Biochemist: How does the starting design, an 87-residue minibinder, sit on its target, the bacterial copper protein azurin?

Target: MFAKGILVAALMLGSSAVMAKTCDVELEANDAMSFNTKELKVDGDCTEAKLTLKHVGKMPKSAMGHNVVITKTDDFKKVAKAAGKVSAEDNYVPKDDARVLAHTKLIGGGESDTITIPLDKFEKGGDYTFFCSFPGHWSVMKGKFVFG

Starting design: NNNQIIKKILQKILKKAQKILKKIVKKVRPRIKDQDDKDIFEGLVQAIKFMQKQAKIYKNKVTEKSLKVAKGLLKNIFAEIEKLPKN

Here is the predicted structure of the unmutated complex.
């Protein structure tokens, strides 16, 4: 009497598991109202991105504060405009705005902030923009967030 | 004394920046045709106006170093406005 049930158990062991993968991304901002790059690239096999923003300048948060806000490119200007009406205490980021896919805190010179971005909100090959939402900075402090 | 000199320099910078800004808004804004370039222009104007606001709020904390940085930044922002395509 041979084990005819063994075949079913073997198929359960062959299932592919999606592994969590955290990918590091770094970005610098300065007192010249600029980022050090126009592109943040995260491999398509990443499940999350660990983004670190460093403010390498010396000016205070109130005068030359920086953050990173990530949106779909089509939402970028609308969110940047809405951010101009937000307070510094709220990081110049609109509250409860679904168009904001991720954001850091507002930081001043010598500070840094690290966030973990779950990538399940992003589509591979999608069109995303990262920018600083401090009043007026979005015009020159922007770039592409590339997933995939 | 030295603080009074720094405050007077700040006032001169703010007055000059406002004069340049009025000229740019009147003469440059209408000549920018591309919508993306219009958006960059308005963002750069917003940055200048915010710097003026912050300078007034923090006028008693302005140092020679921060004044030099702010002056250089204003110069660079105005240069970026001048680079925008116009017709």
């Amino acid at each position: 009497m041979f084990a005819k049930g063994i075949l079913v158990a073997a198929l359960m062991l062959g299932s592919s598991a999606v592994m969590a993968k955290t990918c590091d991304v770094e970005l610098e901002a300065n007192d010249a109202m600029s980022f050090n790059t126009k592109e943040l690239k995260v491999d398509g096999d990443c499940t999350e991105a660990k983004l670190t923003l460093k403010h390498v300048g010396k000016m205070p948060k109130s005068a030359m504060g920086h953050n990173v806000v990530i949106t779909k490119t089509d939402d970028f200007k609308k969110v940047a405009k809405a951010a101009g009406k937000v307070s510094a205490e709220d990081n110049y980021v609109p509250k409860d705005d679904a168009r904001v896919l991720a954001h850091t805190k507002l930081i001043g010179g010598g500070e840094s902030d690290t966030i973990t971005i779950p990538l399940d909100k992003f589509e591979k090959g999608g069109d995303y923009t990262f920018f600083c939402s401090f009043p007026g900075h979005w015009s020159v402090m922007k770039g592409k967030f590339v997933f995939g | 004394n030295n603080n009074q000199i720094i405050k007077k320099i700040l006032q001169k910078i703010l007055k000059k920046a406002q004069k340049i800004l009025k000229k740019i808004v009147k003469k440059v804004r209408p000549r920018i045709k591309d919508q993306d370039d219009k958006d960059i222009f308005e963002g750069l104007v917003q940055a200048i106006k915010f710097m003026q606001k912050q300078a007034k709020i923090y006028k008693n904390k302005v140092t020679e170093k921060s004044l030099k940085v702010a002056k250089g930044l204003l110069k660079n922002i105005f240069a970026e406005i001048e680079k925008l395509p116009k017709n």

Structural biologist: All structures and effects on binding here are model predictions, with no assay behind them. The binder presents its second and third helices. Its A47, F50, V69, L73 and I77 cover a largely nonpolar patch including azurin's M33, M59, M64, F134 and P135. Binder Q46 hydrogen-bonds to target G136 and W138, while binder D36 and D39 form salt bridges with target K77.

Biochemist: What do I77M and E80R do together in the third helix?

Structural biologist: The modelled interface improves, and this mutant becomes the working design. Methionine rests against target M33, as isoleucine did. Arginine grazes target A32, M33 and V140, where glutamate had no steady contact. Long, flexible side chains may suit this surface, but neither edit can be credited alone.

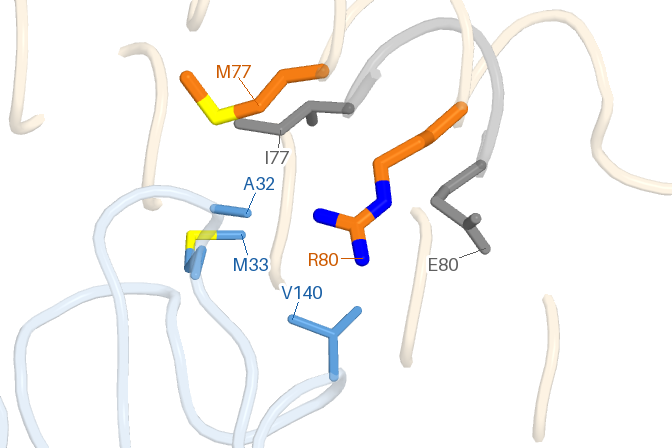
I77M and E80R near target A32, M33 and V140, with old side chains gray, new ones orange and target residues blue. Here and below, any dashes link polar atoms that lie close in one sampled model; the text goes by what most predictions agree on, which may be fewer bonds.

Biochemist: And K68E, in the same helix?

Structural biologist: It is predicted to be very damaging. Neither side chain steadily touches azurin, so direct contacts don't explain it. Reversing the charge may act indirectly, since binder L73 loses target M59 and M64.

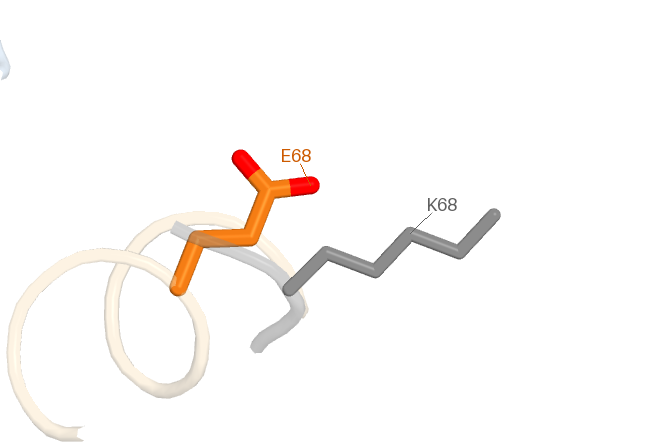
K68E, with the old binder laid onto the new pose and no target residue close enough to draw.

Biochemist: What about L44K, in the second helix?

Structural biologist: Binding is predicted to diminish. Leucine lightly touches target M33, G136, S139 and V140, whereas lysine brushes only S139 and V140. The pose shifts, and binder Q46 loses its hydrogen bond to target W138. A charge may be unwelcome beside this uncharged patch.

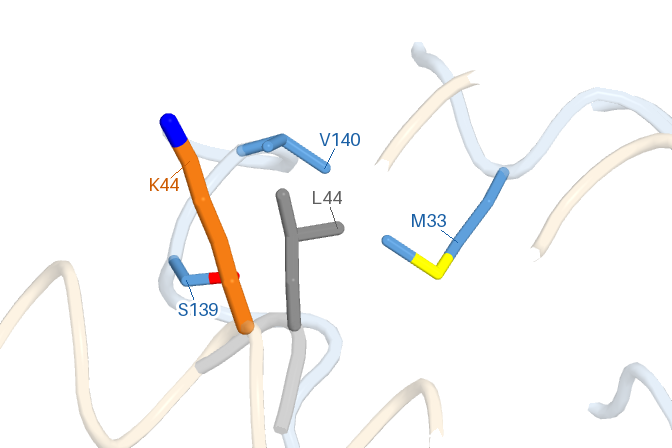
L44K beside target M33, S139 and V140.

Biochemist: How does I40Y fare, one turn earlier?

Structural biologist: It is predicted to boost binding and joins the working design. Isoleucine only skims target S139 and V140, while tyrosine settles against V140, probably thanks to its longer reach. Salt bridges also appear from binder D36 to target K142 and from binder E42 to target K81.

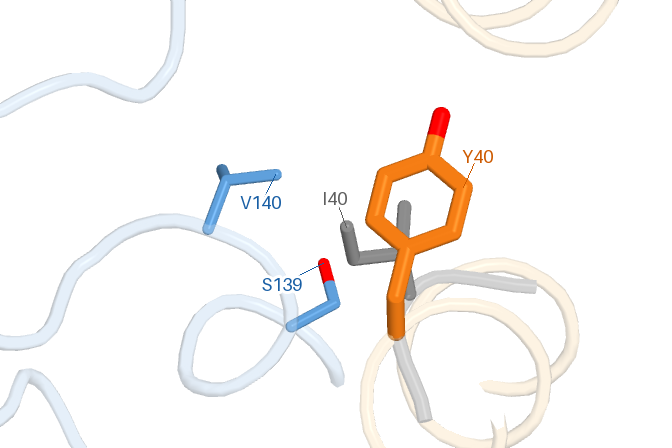
I40Y beside target S139 and V140.

Biochemist: What happens with F50P?

Structural biologist: The modelled interface deteriorates. Phenylalanine lies against target F134 and P135, and proline keeps only F134. Proline also lacks the backbone amide hydrogen that helices rely on, so it may strain the second helix.

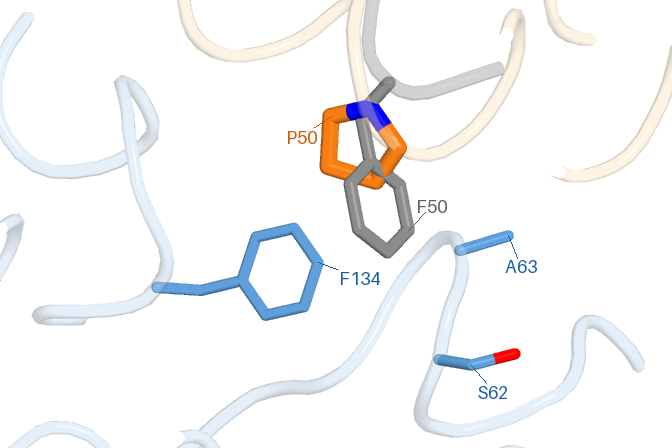
F50P near target S62, A63 and F134, with the old binder laid onto the new pose.

Biochemist: And Q46Y?

Structural biologist: That is predicted to be tolerated, without a gain, so it isn't kept. Tyrosine stays against target P135 and G136 but lacks glutamine's hydrogen bonds to the G136 backbone and W138. Those bonds may be dispensable.

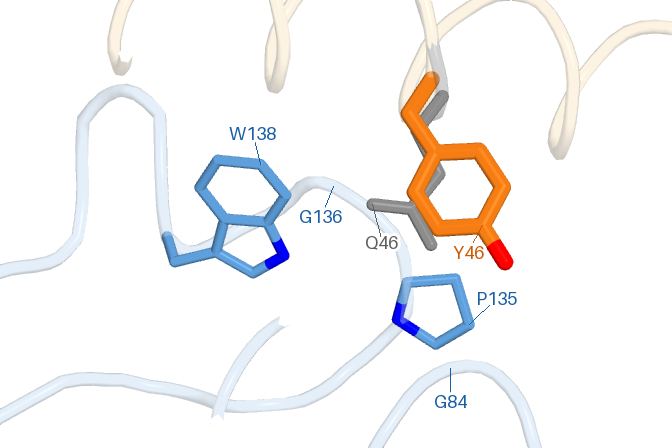
Q46Y among target G84, P135, G136 and W138.

Biochemist: What about E42W with K65I?

Structural biologist: Predicted binding diminishes sharply. Tryptophan keeps glutamate's contact with target W138 but forfeits the salt bridges to target K77 and K81. In the third helix, isoleucine retains target M59 and adds D31. The lost charge pairing is a plausible cause, though the edits aren't separated.

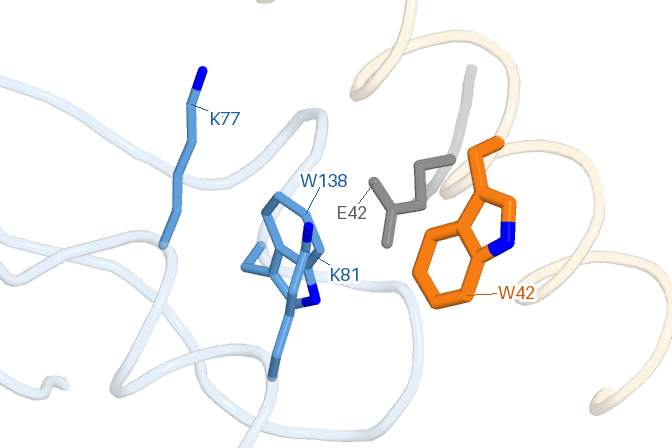
E42W beside target K77, K81 and W138.

Biochemist: Suppose M51Y is combined with V69L?

Structural biologist: The modelled interface deteriorates greatly. Methionine had no steady contact, while tyrosine meets target A63 and F134 and hydrogen-bonds to H137 and the A63 backbone. Leucine adds target M59 and A63 to valine's M64. However, binder D39 loses packing against target K77 and W138, and binder Y58 loses its hydrogen bond to target S62. The added bulk may disturb the fit elsewhere.

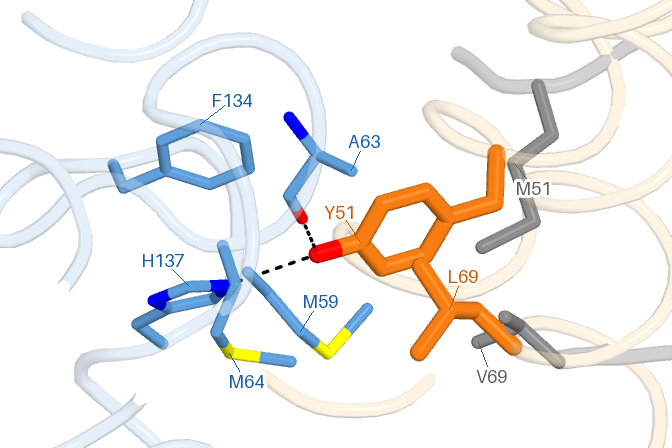
M51Y and V69L near target M59, A63, M64, F134 and H137, with the old binder laid onto the new pose.

Biochemist: What does A47W do?

Structural biologist: It is predicted to be highly damaging. Tryptophan touches target M33 and G136, just as alanine does, but binder Y58 loses target S62 and binder D36 loses target K142. I infer that a large ring here unseats the edges of the interface.

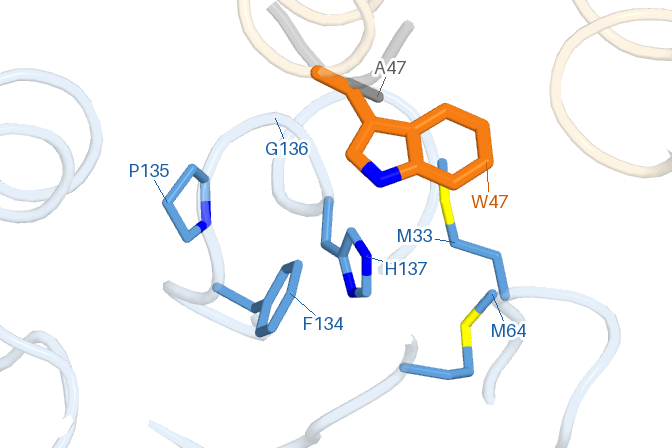
A47W among target M33, M64, F134, P135, G136 and H137.

Biochemist: And E42D?

Structural biologist: This edit is predicted to diminish binding substantially. Glutamate pairs with target K77 and K81 and leans on W138, whereas aspartate makes no steady contact. The charge is unchanged, so the side chain, one methylene shorter, probably cannot reach.

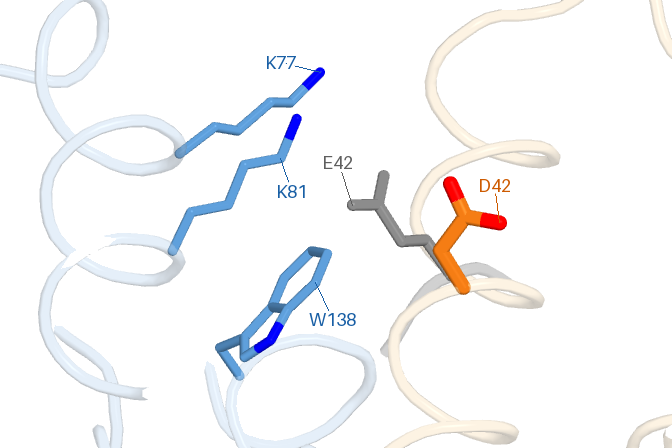
E42D with target K77, K81 and W138.

Biochemist: How about Q46E?

Structural biologist: It is predicted to be advantageous and enters the working design. Glutamate stays against target P135 and G136 without glutamine's hydrogen bonds, while the backbones of binder Y40 and L44 gain hydrogen bonds to target S139. Tyrosine also dropped glutamine's bonds and brought no gain, so the benefit may come from the new seating or the negative charge.

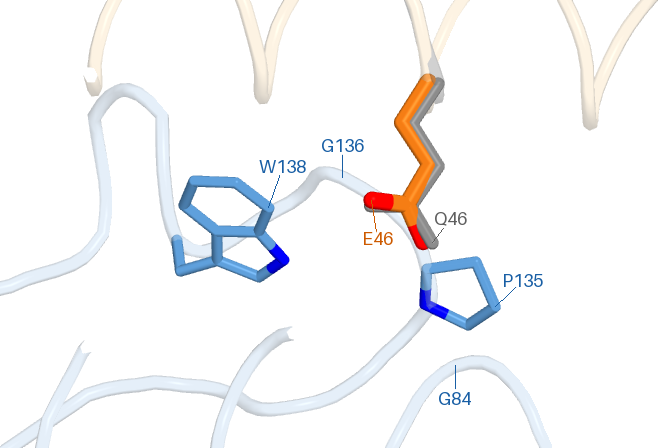
Q46E among target G84, P135, G136 and W138.

Biochemist: What comes of D36W with Y58I?

Structural biologist: The modelled interface deteriorates severely. Tryptophan gives up the salt bridge to target K142 and finds no steady partner. In the binder's loop, tyrosine lay against target S62 and A63 and hydrogen-bonded to the S62 backbone. Isoleucine, shorter and without a hydroxyl, merely grazes them. Either loss could contribute.

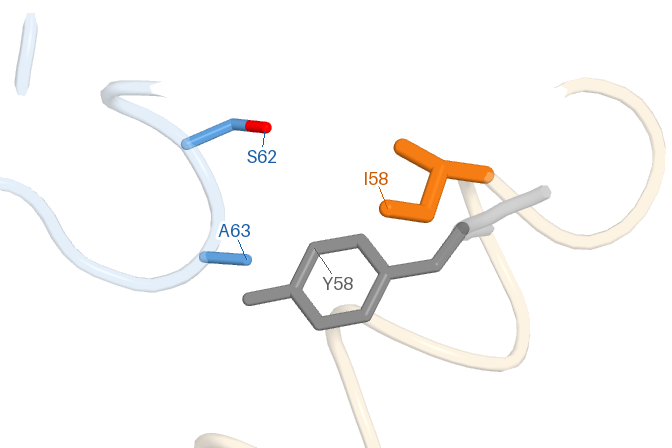
Y58I beside target S62 and A63.

Biochemist: And Y40I with K59M?

Structural biologist: The pair is predicted to be damaging. Isoleucine keeps target V140, but the backbone bond to target S139 goes. The binder's loop position 59 has no steady contact either way. The pose shifts, and binder D36 and E42 lose their salt bridges. That fits the earlier benefit of tyrosine, although K59M may contribute.

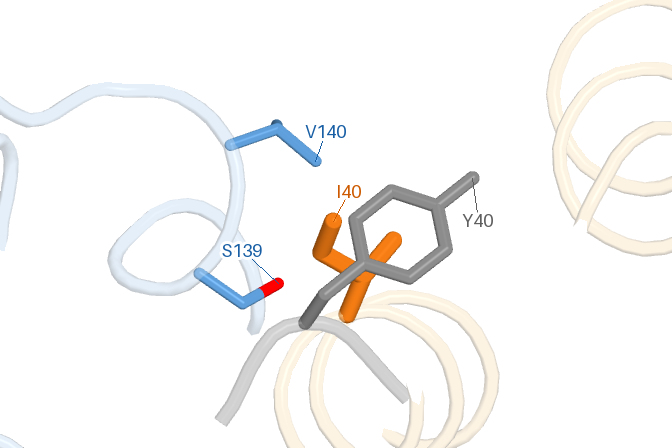
Y40I beside target S139 and V140.

Biochemist: What about Q4K, in the first helix?

Structural biologist: Predicted binding is essentially unchanged. Neither residue makes steady contact with azurin, and the working design keeps glutamine.

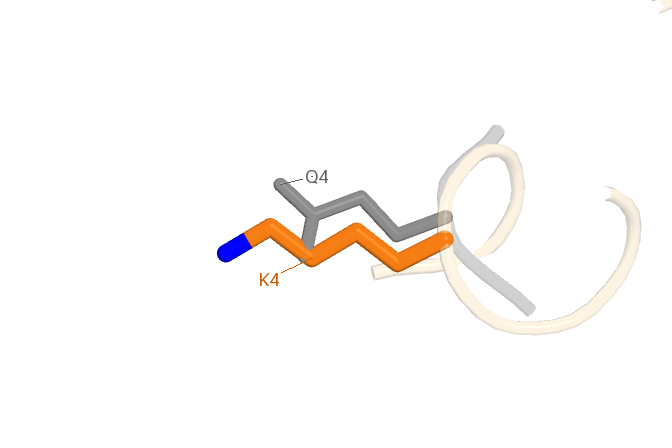
Q4K, with no target residue close enough to draw.

Biochemist: How does G43Y fare?

Structural biologist: It is predicted to be severely damaging. Glycine lightly touches target G136, W138 and S139, and the mutant cannot be placed reliably on azurin, so its contacts are unknown. The second helix probably passes too close there to admit a ring.

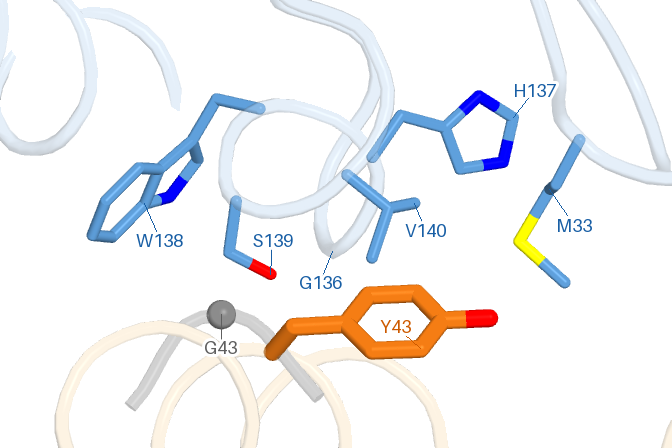
G43Y with target M33, G136, H137, W138, S139 and V140.

Biochemist: And L44I with V62R?

Structural biologist: Predicted binding diminishes greatly. Isoleucine only brushes target M33, S139 and V140, and the backbone bonds from binder positions 40 and 44 to S139 disappear. Arginine touches target P60, as valine did. Isoleucine's branching near the backbone might upset the helix's seating, but the arginine could also be responsible.

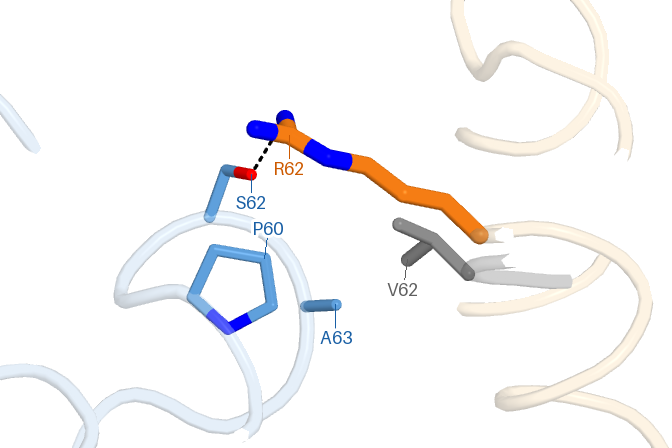
V62R near target P60, S62 and A63.

Biochemist: What do D36L and D39E do together?

Structural biologist: They are predicted to be tolerated, with no advantage, and aren't carried forward. Leucine loses the salt bridge to target K142 and just skims it. At binder position 39, glutamate keeps its own bridge to K142 but trades target K77 for packing against F76. That surviving bridge may be enough.

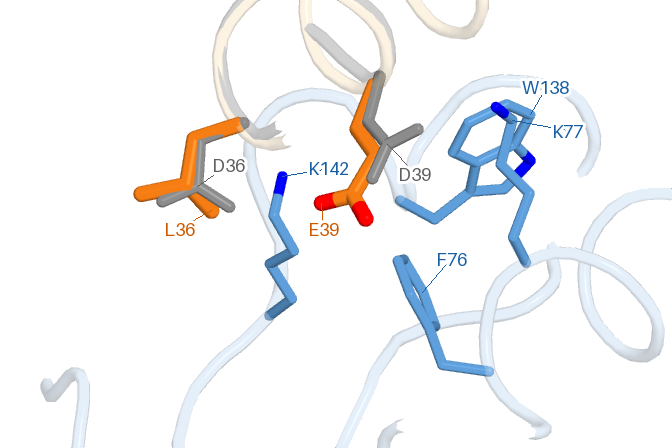
D36L and D39E near target F76, K77, W138 and K142.

Biochemist: And F50W?

Structural biologist: The modelled interface deteriorates sharply. Tryptophan keeps target F134 and P135 and adds A63, yet binder Y40 and L44 lose their backbone bonds to target S139. Since proline also did worse, phenylalanine seems to offer coverage without displacing the helix.

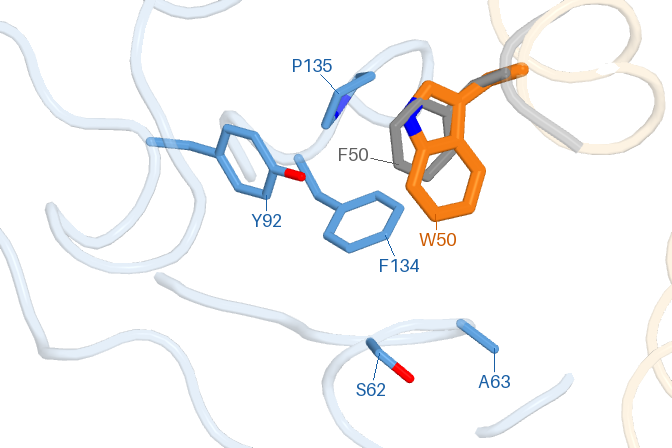
F50W among target S62, A63, Y92, F134 and P135.

Biochemist: Which design comes out best overall?

Structural biologist: The working design carrying I40Y, Q46E, I77M and E80R. Its interface is confidently modelled, and its predicted binding is far better than at the start.

Final design: NNNQIIKKILQKILKKAQKILKKIVKKVRPRIKDQDDKDYFEGLVEAIKFMQKQAKIYKNKVTEKSLKVAKGLLKNMFARIEKLPKN

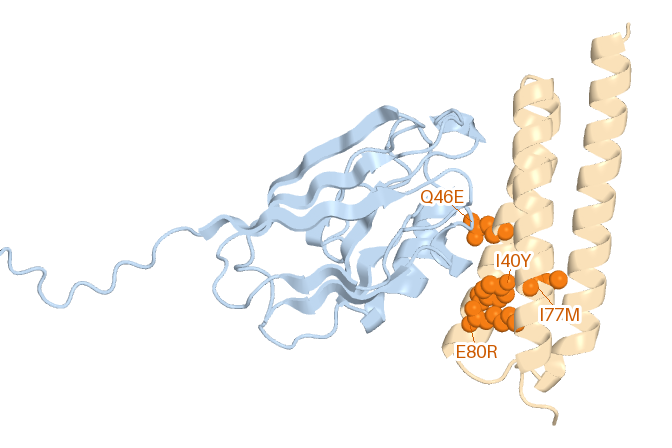
The final complex, with azurin pale blue, the binder pale orange and side chains that differ from the start as orange spheres.

Biochemist: So what does azurin want from a binder?

Structural biologist: The predictions favor a close-lying second helix, with small residues at binder positions 43 and 47, leucine at 44 and phenylalanine at 50 against target F134 and P135. They favor tyrosine at 40 against target V140 and glutamate at 46, in a pose that lets the binder's backbone bond to target S139. Nonpolar V69 and L73 on the third helix cover azurin's methionines, and binder Y58 holds target S62. M77 and R80 in the binder are supported only as a pair.

At the rim, the predictions favor acids facing azurin's K77, K81 and K142, especially a full-length glutamate at binder position 42, with more latitude at 36 and 39. They disfavor large rings at 43 and 47, proline or tryptophan at 50, lysine at 44 and glutamate at 68. Several bulkier mutants gain local contacts yet fare much worse in the models, so an added contact should be weighed against what the rest of the interface loses.